Fitting a minibinder to a glutamyl-tRNA amidotransferase

How do you grip a protein surface that mixes charged side chains with oily ones? Burying a charge costs energy unless it finds a partner, while nonpolar groups pay off only where they fit. That is the problem posed by this helical site on a glutamyl-tRNA amidotransferase from the Parcubacteria group, approached here with a 94-residue minibinder. All structures and binding effects below come from prediction, with nothing measured at the bench.

The target sequence: MLKQRVLSDIKDAMKSGDQNKVGVLRLVSSAIKNKEIEMKPKLGDSEMPEDMVLAVIMMEAKKRKEAIEIFKQGGRNDLAEKEQMELAIIQGYLPQQLSKEEVEKEIEKILGDNLLAGNFGLAMKEVMKSLKGKADGSLVGEILKKKFSSNESR

The starting binder: MIEEIEEILRMAYRAYQNPDREGLEDIKKRLEELIERIRKRDEESASVGYALSRHLRGIFAAGGNPAIMRYFLRRLIDELGYYLQYLEIEEESQ

The predicted pose of the binder on its target:
């Protein structure tokens, strides 16, 4: 399970002296715990679902991707490289991410031409359920908005 | 120690929303003193203290770039939040 793998890997990184990995995984574990606290009224003593753990880890990866762009645009490639190292560590806990083209293909397969009768909310829910962990929700939403806008303009 | 961290977090969150020089200098003063105590507690705390020092240095080395300054401020907030969780667990183990 992802949560226990993260916790175990913190201990291993401490033993090997990999301070960068320790620092990154501590923040990932903290983000997981924050989500557990938020969800406790709904979950009680039950373990957090694996897809929620995955979503937390994806958000941590997104933070680093955004920082990389900020640093590159600001001419600080040295800082961007440090963030890329953290991103690589976090991505080791995620399934292989789909490219934009692959996401577009999967959306078409899931929804077909008009399978969900033009209901954006339902379409978004079905696609995210199928692709969870493999694509960012922002990317999926962008593609779906484009598809629904083209359909409506007709 | 918990109260001190919580106060610095409130200051840091406010500075993240509305950066001002006085607020950042106040954070620096308080945090530098606290980091020395954190670093001496145990191995976990030493790692946190090192990370906090790095982020604090990044805030003031941003060279007037608010995006870079906000990035390091965000990292500082995240690290302090982690450390509060660490202290809470340690307290429960006693």

1. Is predicted binding lower or higher after Glu79Gln? Lower. Glu79, on the binder's fourth helix, only grazes the target's Leu27, and the variant cannot be placed reliably. So slight a contact explains little, though the lost negative charge may matter. The starting design remains the current lead.

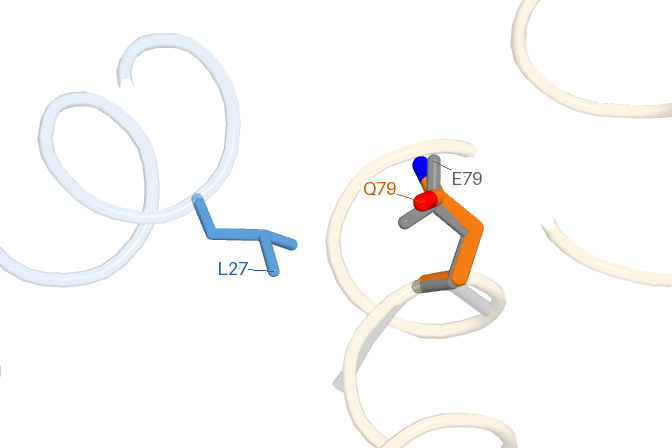
Glu79Gln overlaid on the earlier pose near the target's Leu27, with the old side chain gray, the new one orange and target residues blue. Only one of the repeated predictions is pictured each time, with dashes for its possible hydrogen bonds; the text follows the consensus of the predictions, so the two can differ.

2. Is the Glu44Met/Ile68Met variant predicted to bind more tightly than the current lead? Yes, far more tightly, and it takes over. On the third helix, position 44 trades a salt bridge with the target's Arg26 for nonpolar contact with Met14 and Val22, while the binder's Glu79 now pairs with Arg26. On the fourth, Met68 keeps isoleucine's contacts with the target's Phe71 and Arg76 and adds Gly74. Flexible methionines plausibly suit both spots, but neither can be credited alone.

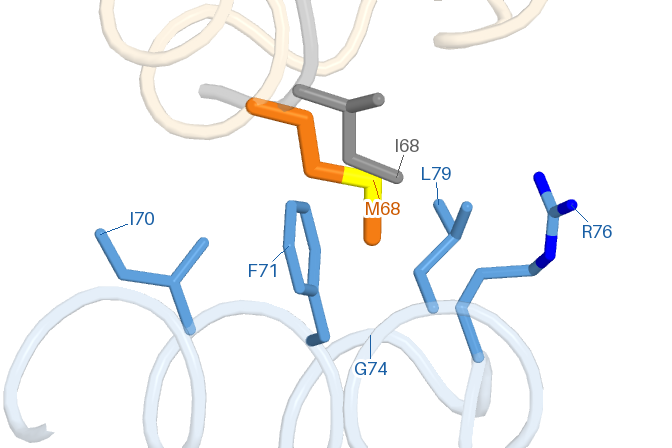
Ile68Met beside the target's Phe71, Gly74 and Arg76.

3. Would you agree that Glu43Phe/Arg75Phe makes a better binder? No, it is predicted to bind worse, and in a different pose. Position 43, on the third helix, moves from the target's Met14 to Ile10 and Lys11. Position 75, on the fourth, gives up salt bridges with the target's Glu83 and Glu86 and rests against Lys63. Losing those charge pairs is a plausible cause, though the changes come together.

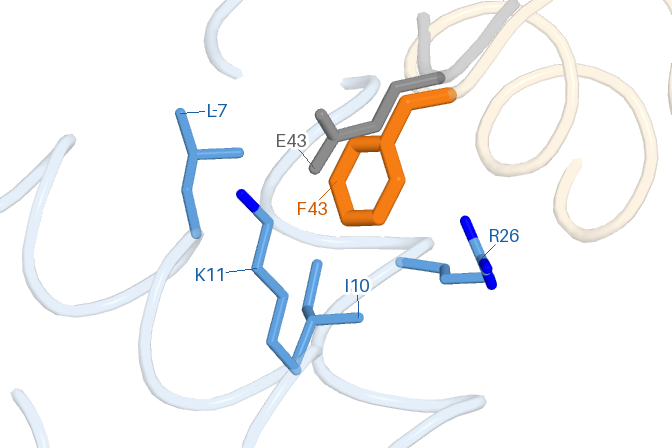
Glu43Phe near the target's Ile10 and Lys11, with the old binder overlaid on the new pose.

4. Is the interaction likely to be reinforced by Val48Ala/Tyr82Phe? No, the prediction is that it is badly undermined. In the current lead, third-helix Val48 brushes the target's Arg26, and fourth-helix Tyr82 lies against Arg26 and Ser30. With both trimmed, no dependable pose emerges, and this variant alone cannot say which change is responsible.

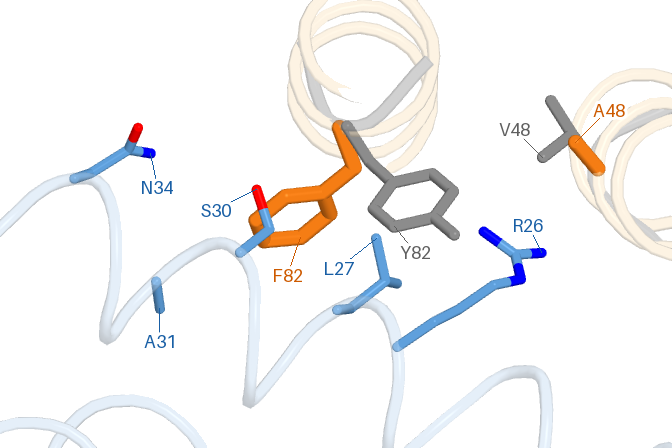
Val48Ala/Tyr82Phe overlaid on the earlier pose near the target's Arg26 and Ser30.

5. Does Tyr82Phe alone reduce affinity? No, predicted affinity increases, and the change is kept. The ring still meets the target's Arg26 and Ser30, so the hydroxyl seems dispensable. A few contacts elsewhere disappear, leaving the gain without an obvious structural cause. The result also points to Val48Ala as the trouble in the previous variant.

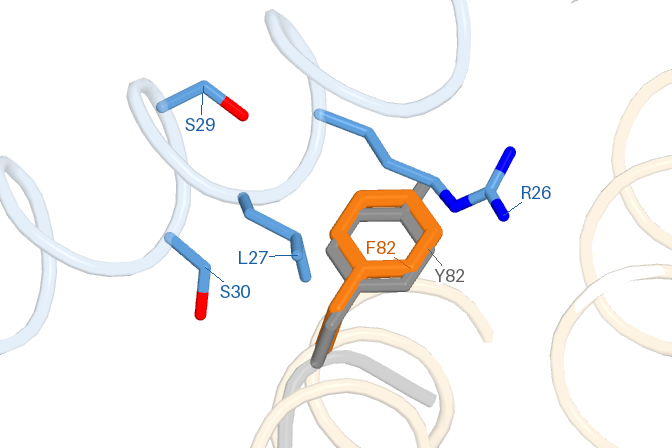
Tyr82Phe beside the target's Arg26 and Ser30.

6. Does Phe72Gln give better affinity than the current lead has? No, the computed affinity is much poorer. The binder's Phe72, on the fourth helix, leans on the target's Leu79, and with glutamine there the model finds no convincing complex. A polar amide is probably a poor substitute for a ring against leucine.

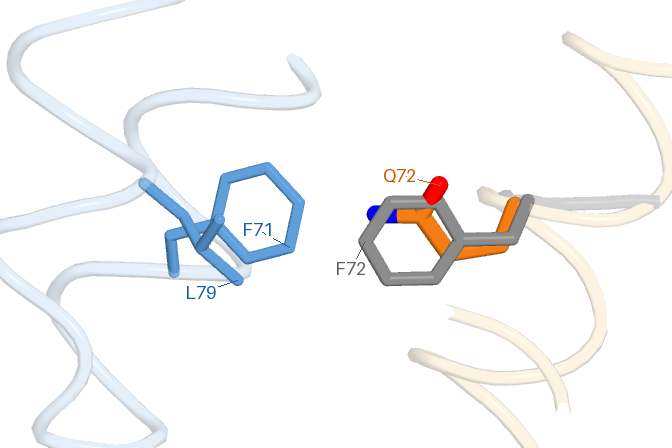
Phe72Gln overlaid on the earlier pose near the target's Phe71 and Leu79.

7. After Glu79Lys, is modelled binding lower or higher? Far lower. The binder's Glu79 forms a salt bridge with the target's Arg26, whereas lysine holds no lasting contact and the binder sits differently. Reversing the charge presumably turns attraction into repulsion, consistent with the earlier loss from glutamine.

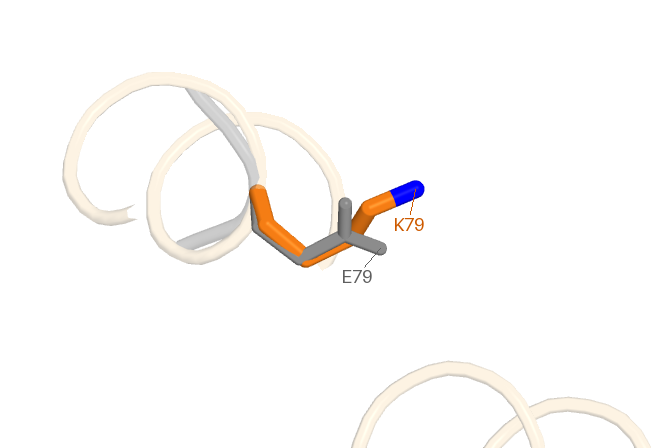
Glu79Lys, with the old binder overlaid on the new pose.

8. Should the Val48Met/Phe72Asn variant bind more tightly than the current lead? No, binding is predicted to be much weaker, with no trustworthy pose. The binder's Val48 had nestled against the target's Arg26, and Phe72 against Leu79. Asparagine could well repeat glutamine's problem at 72, so the effect of the longer methionine stays unknown.

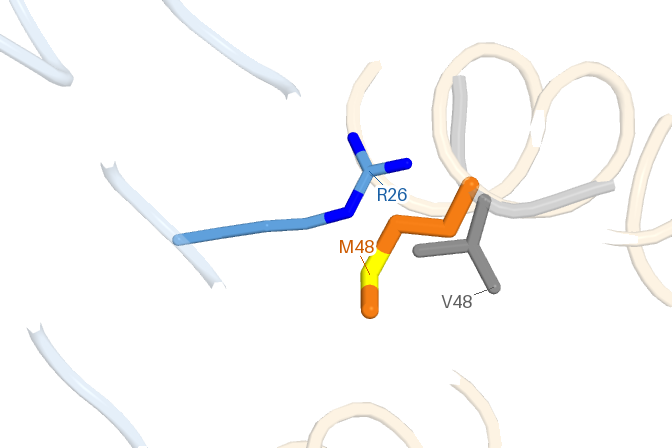
Val48Met overlaid on the earlier pose near the target's Arg26.

9. The claim is that Arg75Leu makes a better binder: agree or disagree? Disagree, since it is predicted to bind far worse and cannot be docked with confidence. Leucine cannot make arginine's salt bridges with the target's Glu83 and Glu86. Those apparently outweigh any repulsion from the target's nearby Arg64.

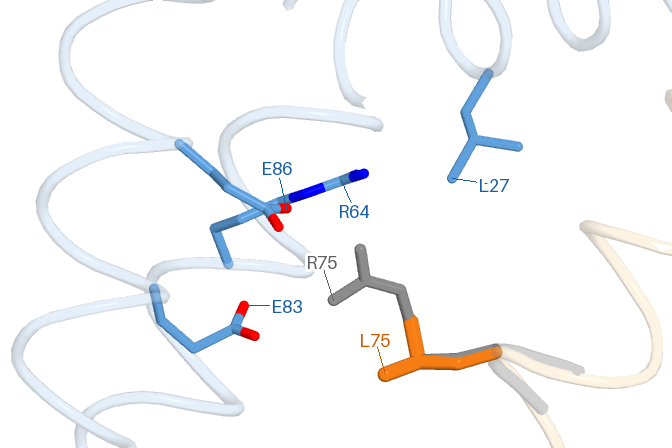
Arg75Leu overlaid on the earlier pose near the target's Arg64, Glu83 and Glu86.

10. Is Glu43Leu likely to reinforce the interaction? No, the model leaves it about as it is, and the change is not kept. Glutamate rests on the target's Met14, while leucine only skims it. Position 43 appears tolerant, which casts further suspicion on Arg75Phe in the third variant.

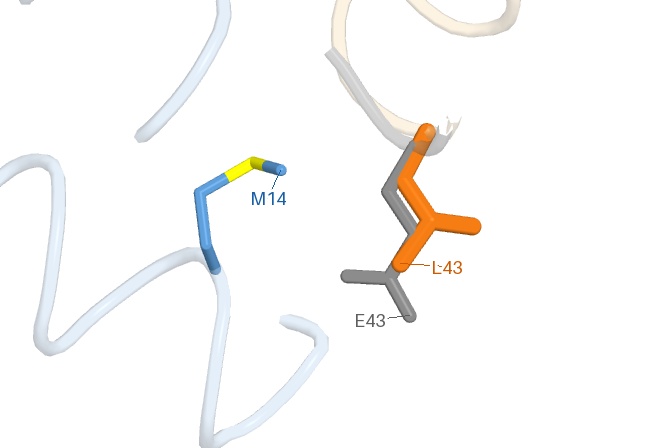
Glu43Leu beside the target's Met14.

11. Does Phe72Glu reduce the binder's affinity? Yes, predicted affinity falls sharply, and the binder's placement becomes uncertain. The ring that covered the target's Leu79 gives way to a carboxylate, which is probably costly to pull out of water against a nonpolar neighbour.

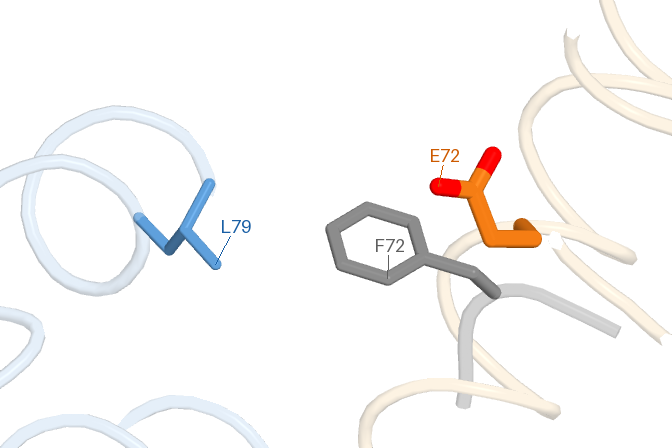
Phe72Glu near the target's Leu79.

12. Does Asp78Ser offer better affinity than the current lead? No, much poorer in the prediction. Asp78, on the fourth helix, lightly touches the target's Leu27 and Lys63, and serine is just as marginal against Leu27 and Ser30. Serine may give up a weak attraction to Lys63 while offering little in return, but the contacts hardly explain so large a drop.

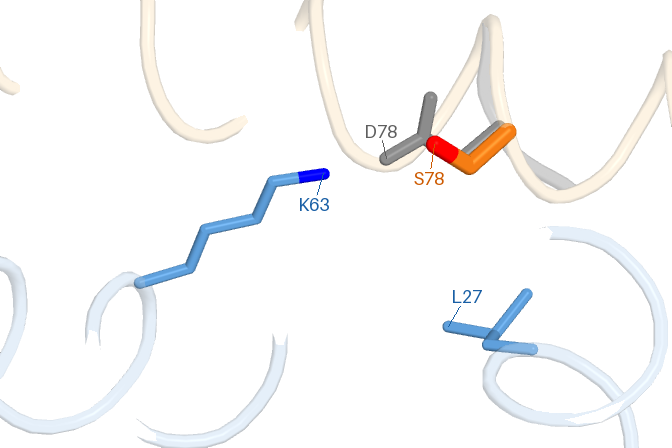
Asp78Ser near the target's Leu27 and Lys63.

13. Is computed binding lower or higher after Ser47Glu/Glu79Asp? Much lower, and no pose is credible. Third-helix Ser47 had hydrogen-bonded to the target's Arg26 through both side chain and backbone, with Glu79 supplying the salt bridge. Glutamate may crowd position 47, or aspartate may fall short from 79. Either way, extra negative charge near Arg26 does not seem to be enough.

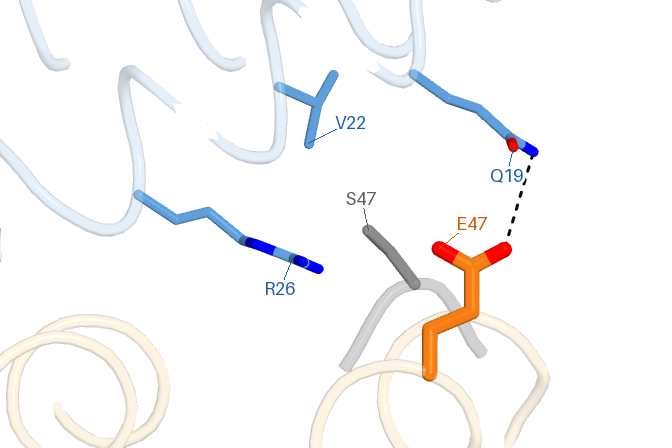
Ser47Glu near the target's Gln19, Val22 and Arg26.

14. Does the Phe72Tyr variant bind more tightly than the current lead? No, it is expected to bind far more weakly. The ring leaves the target's Leu79 for Phe71, and the binder's Ala67 gains contact with Ile70. These shifts do not clearly account for the loss, but every replacement tried at 72 adds polarity, and even one hydroxyl seems unwelcome.

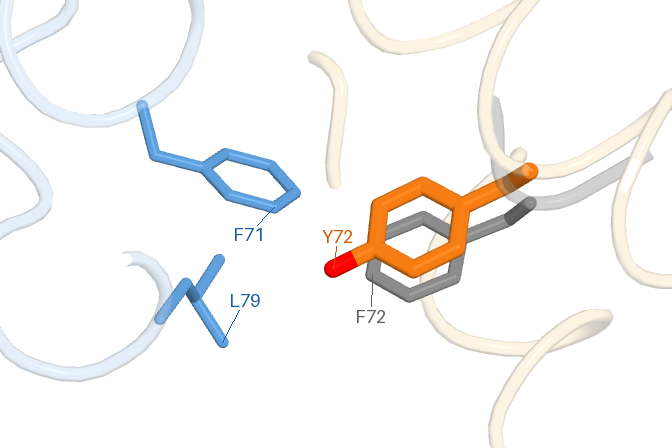
Phe72Tyr beside the target's Phe71 and Leu79.

15. Is it fair to claim that Met44Arg makes a better binder? No, it binds far worse in the model, which settles on no reliable arrangement. Methionine had covered the target's Met14 and Val22. Arginine likely suffers both from bringing a charge to that oily patch and from approaching the target's Arg26.

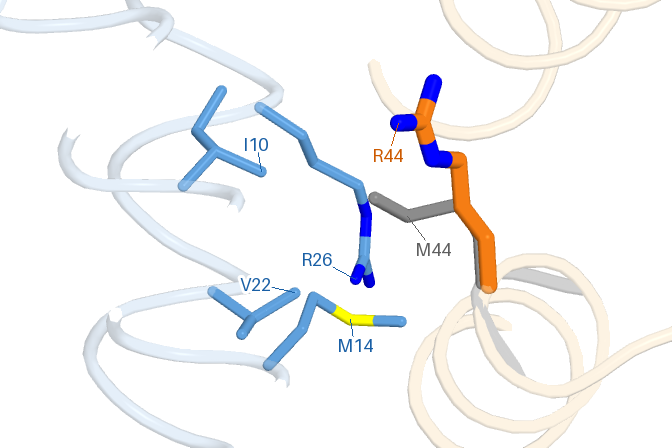
Met44Arg overlaid on the earlier pose near the target's Met14, Val22 and Arg26.

16. Is the interaction likely to be reinforced by Asp78Leu? Yes, it is predicted to strengthen, and the change is kept. Where aspartate made only glancing contacts, leucine fits against the target's Leu27, Ser30 and Ala31, with a backbone hydrogen bond to Ser30. The binder's Arg74 gains a salt bridge with Glu60, and its Phe72 meets Phe71, although some other contacts fade. Taken with the serine result, this suggests that nonpolar bulk matters more than simply removing the charge.

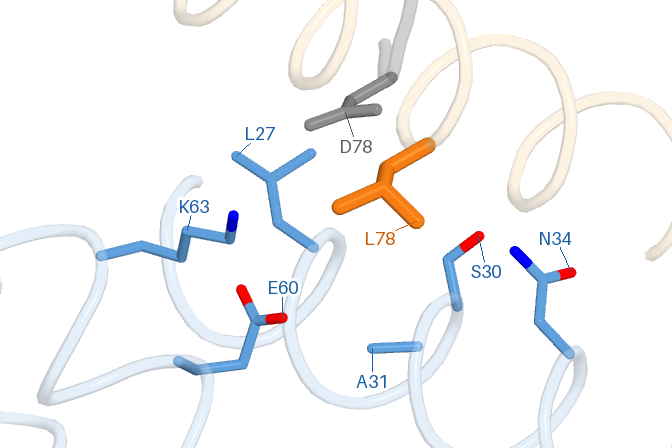
Asp78Leu beside the target's Leu27, Ser30 and Ala31.

The best design overall carries Glu44Met/Ile68Met/Asp78Leu/Tyr82Phe. It has a confidently modelled interface and is predicted to bind far better than the start.

Its sequence: MIEEIEEILRMAYRAYQNPDREGLEDIKKRLEELIERIRKRDEMSASVGYALSRHLRGIFAAGGNPAMMRYFLRRLILELGFYLQYLEIEEESQ

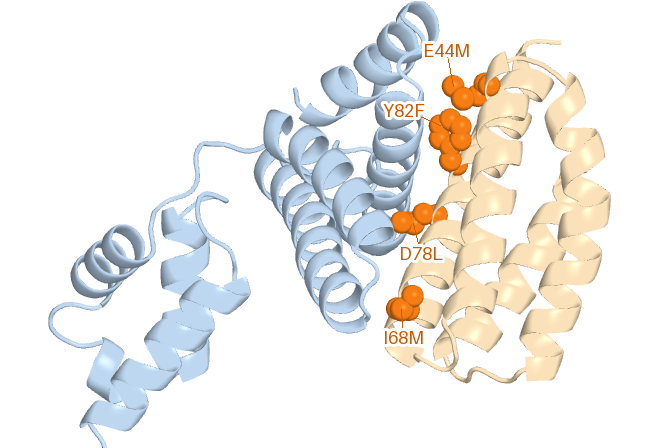
The final complex, with the target pale blue, the binder pale orange and the changed side chains as orange spheres.

So what does this target want? The predictions favor a binder that surrounds the target's Arg26, with Glu79 for a salt bridge, Ser47 for hydrogen bonds, and Val48 and Phe82 for nonpolar contact. They also favor binder Arg75 facing the target's Glu83 and Glu86. The binder's Tyr71 hydrogen-bonds to Glu83 too, though it is never varied.

The remaining preferences are nonpolar: Leu78 against the target's Leu27 and Ala31, Phe72 near its Phe71 and Leu79, and the jointly introduced Met44 and Met68 against Met14 and Phe71 respectively. The predictions argue against polar groups at binder position 72, arginine at 44, serine at 78, losing the charge at 75 or 79, and probably shrinking Val48.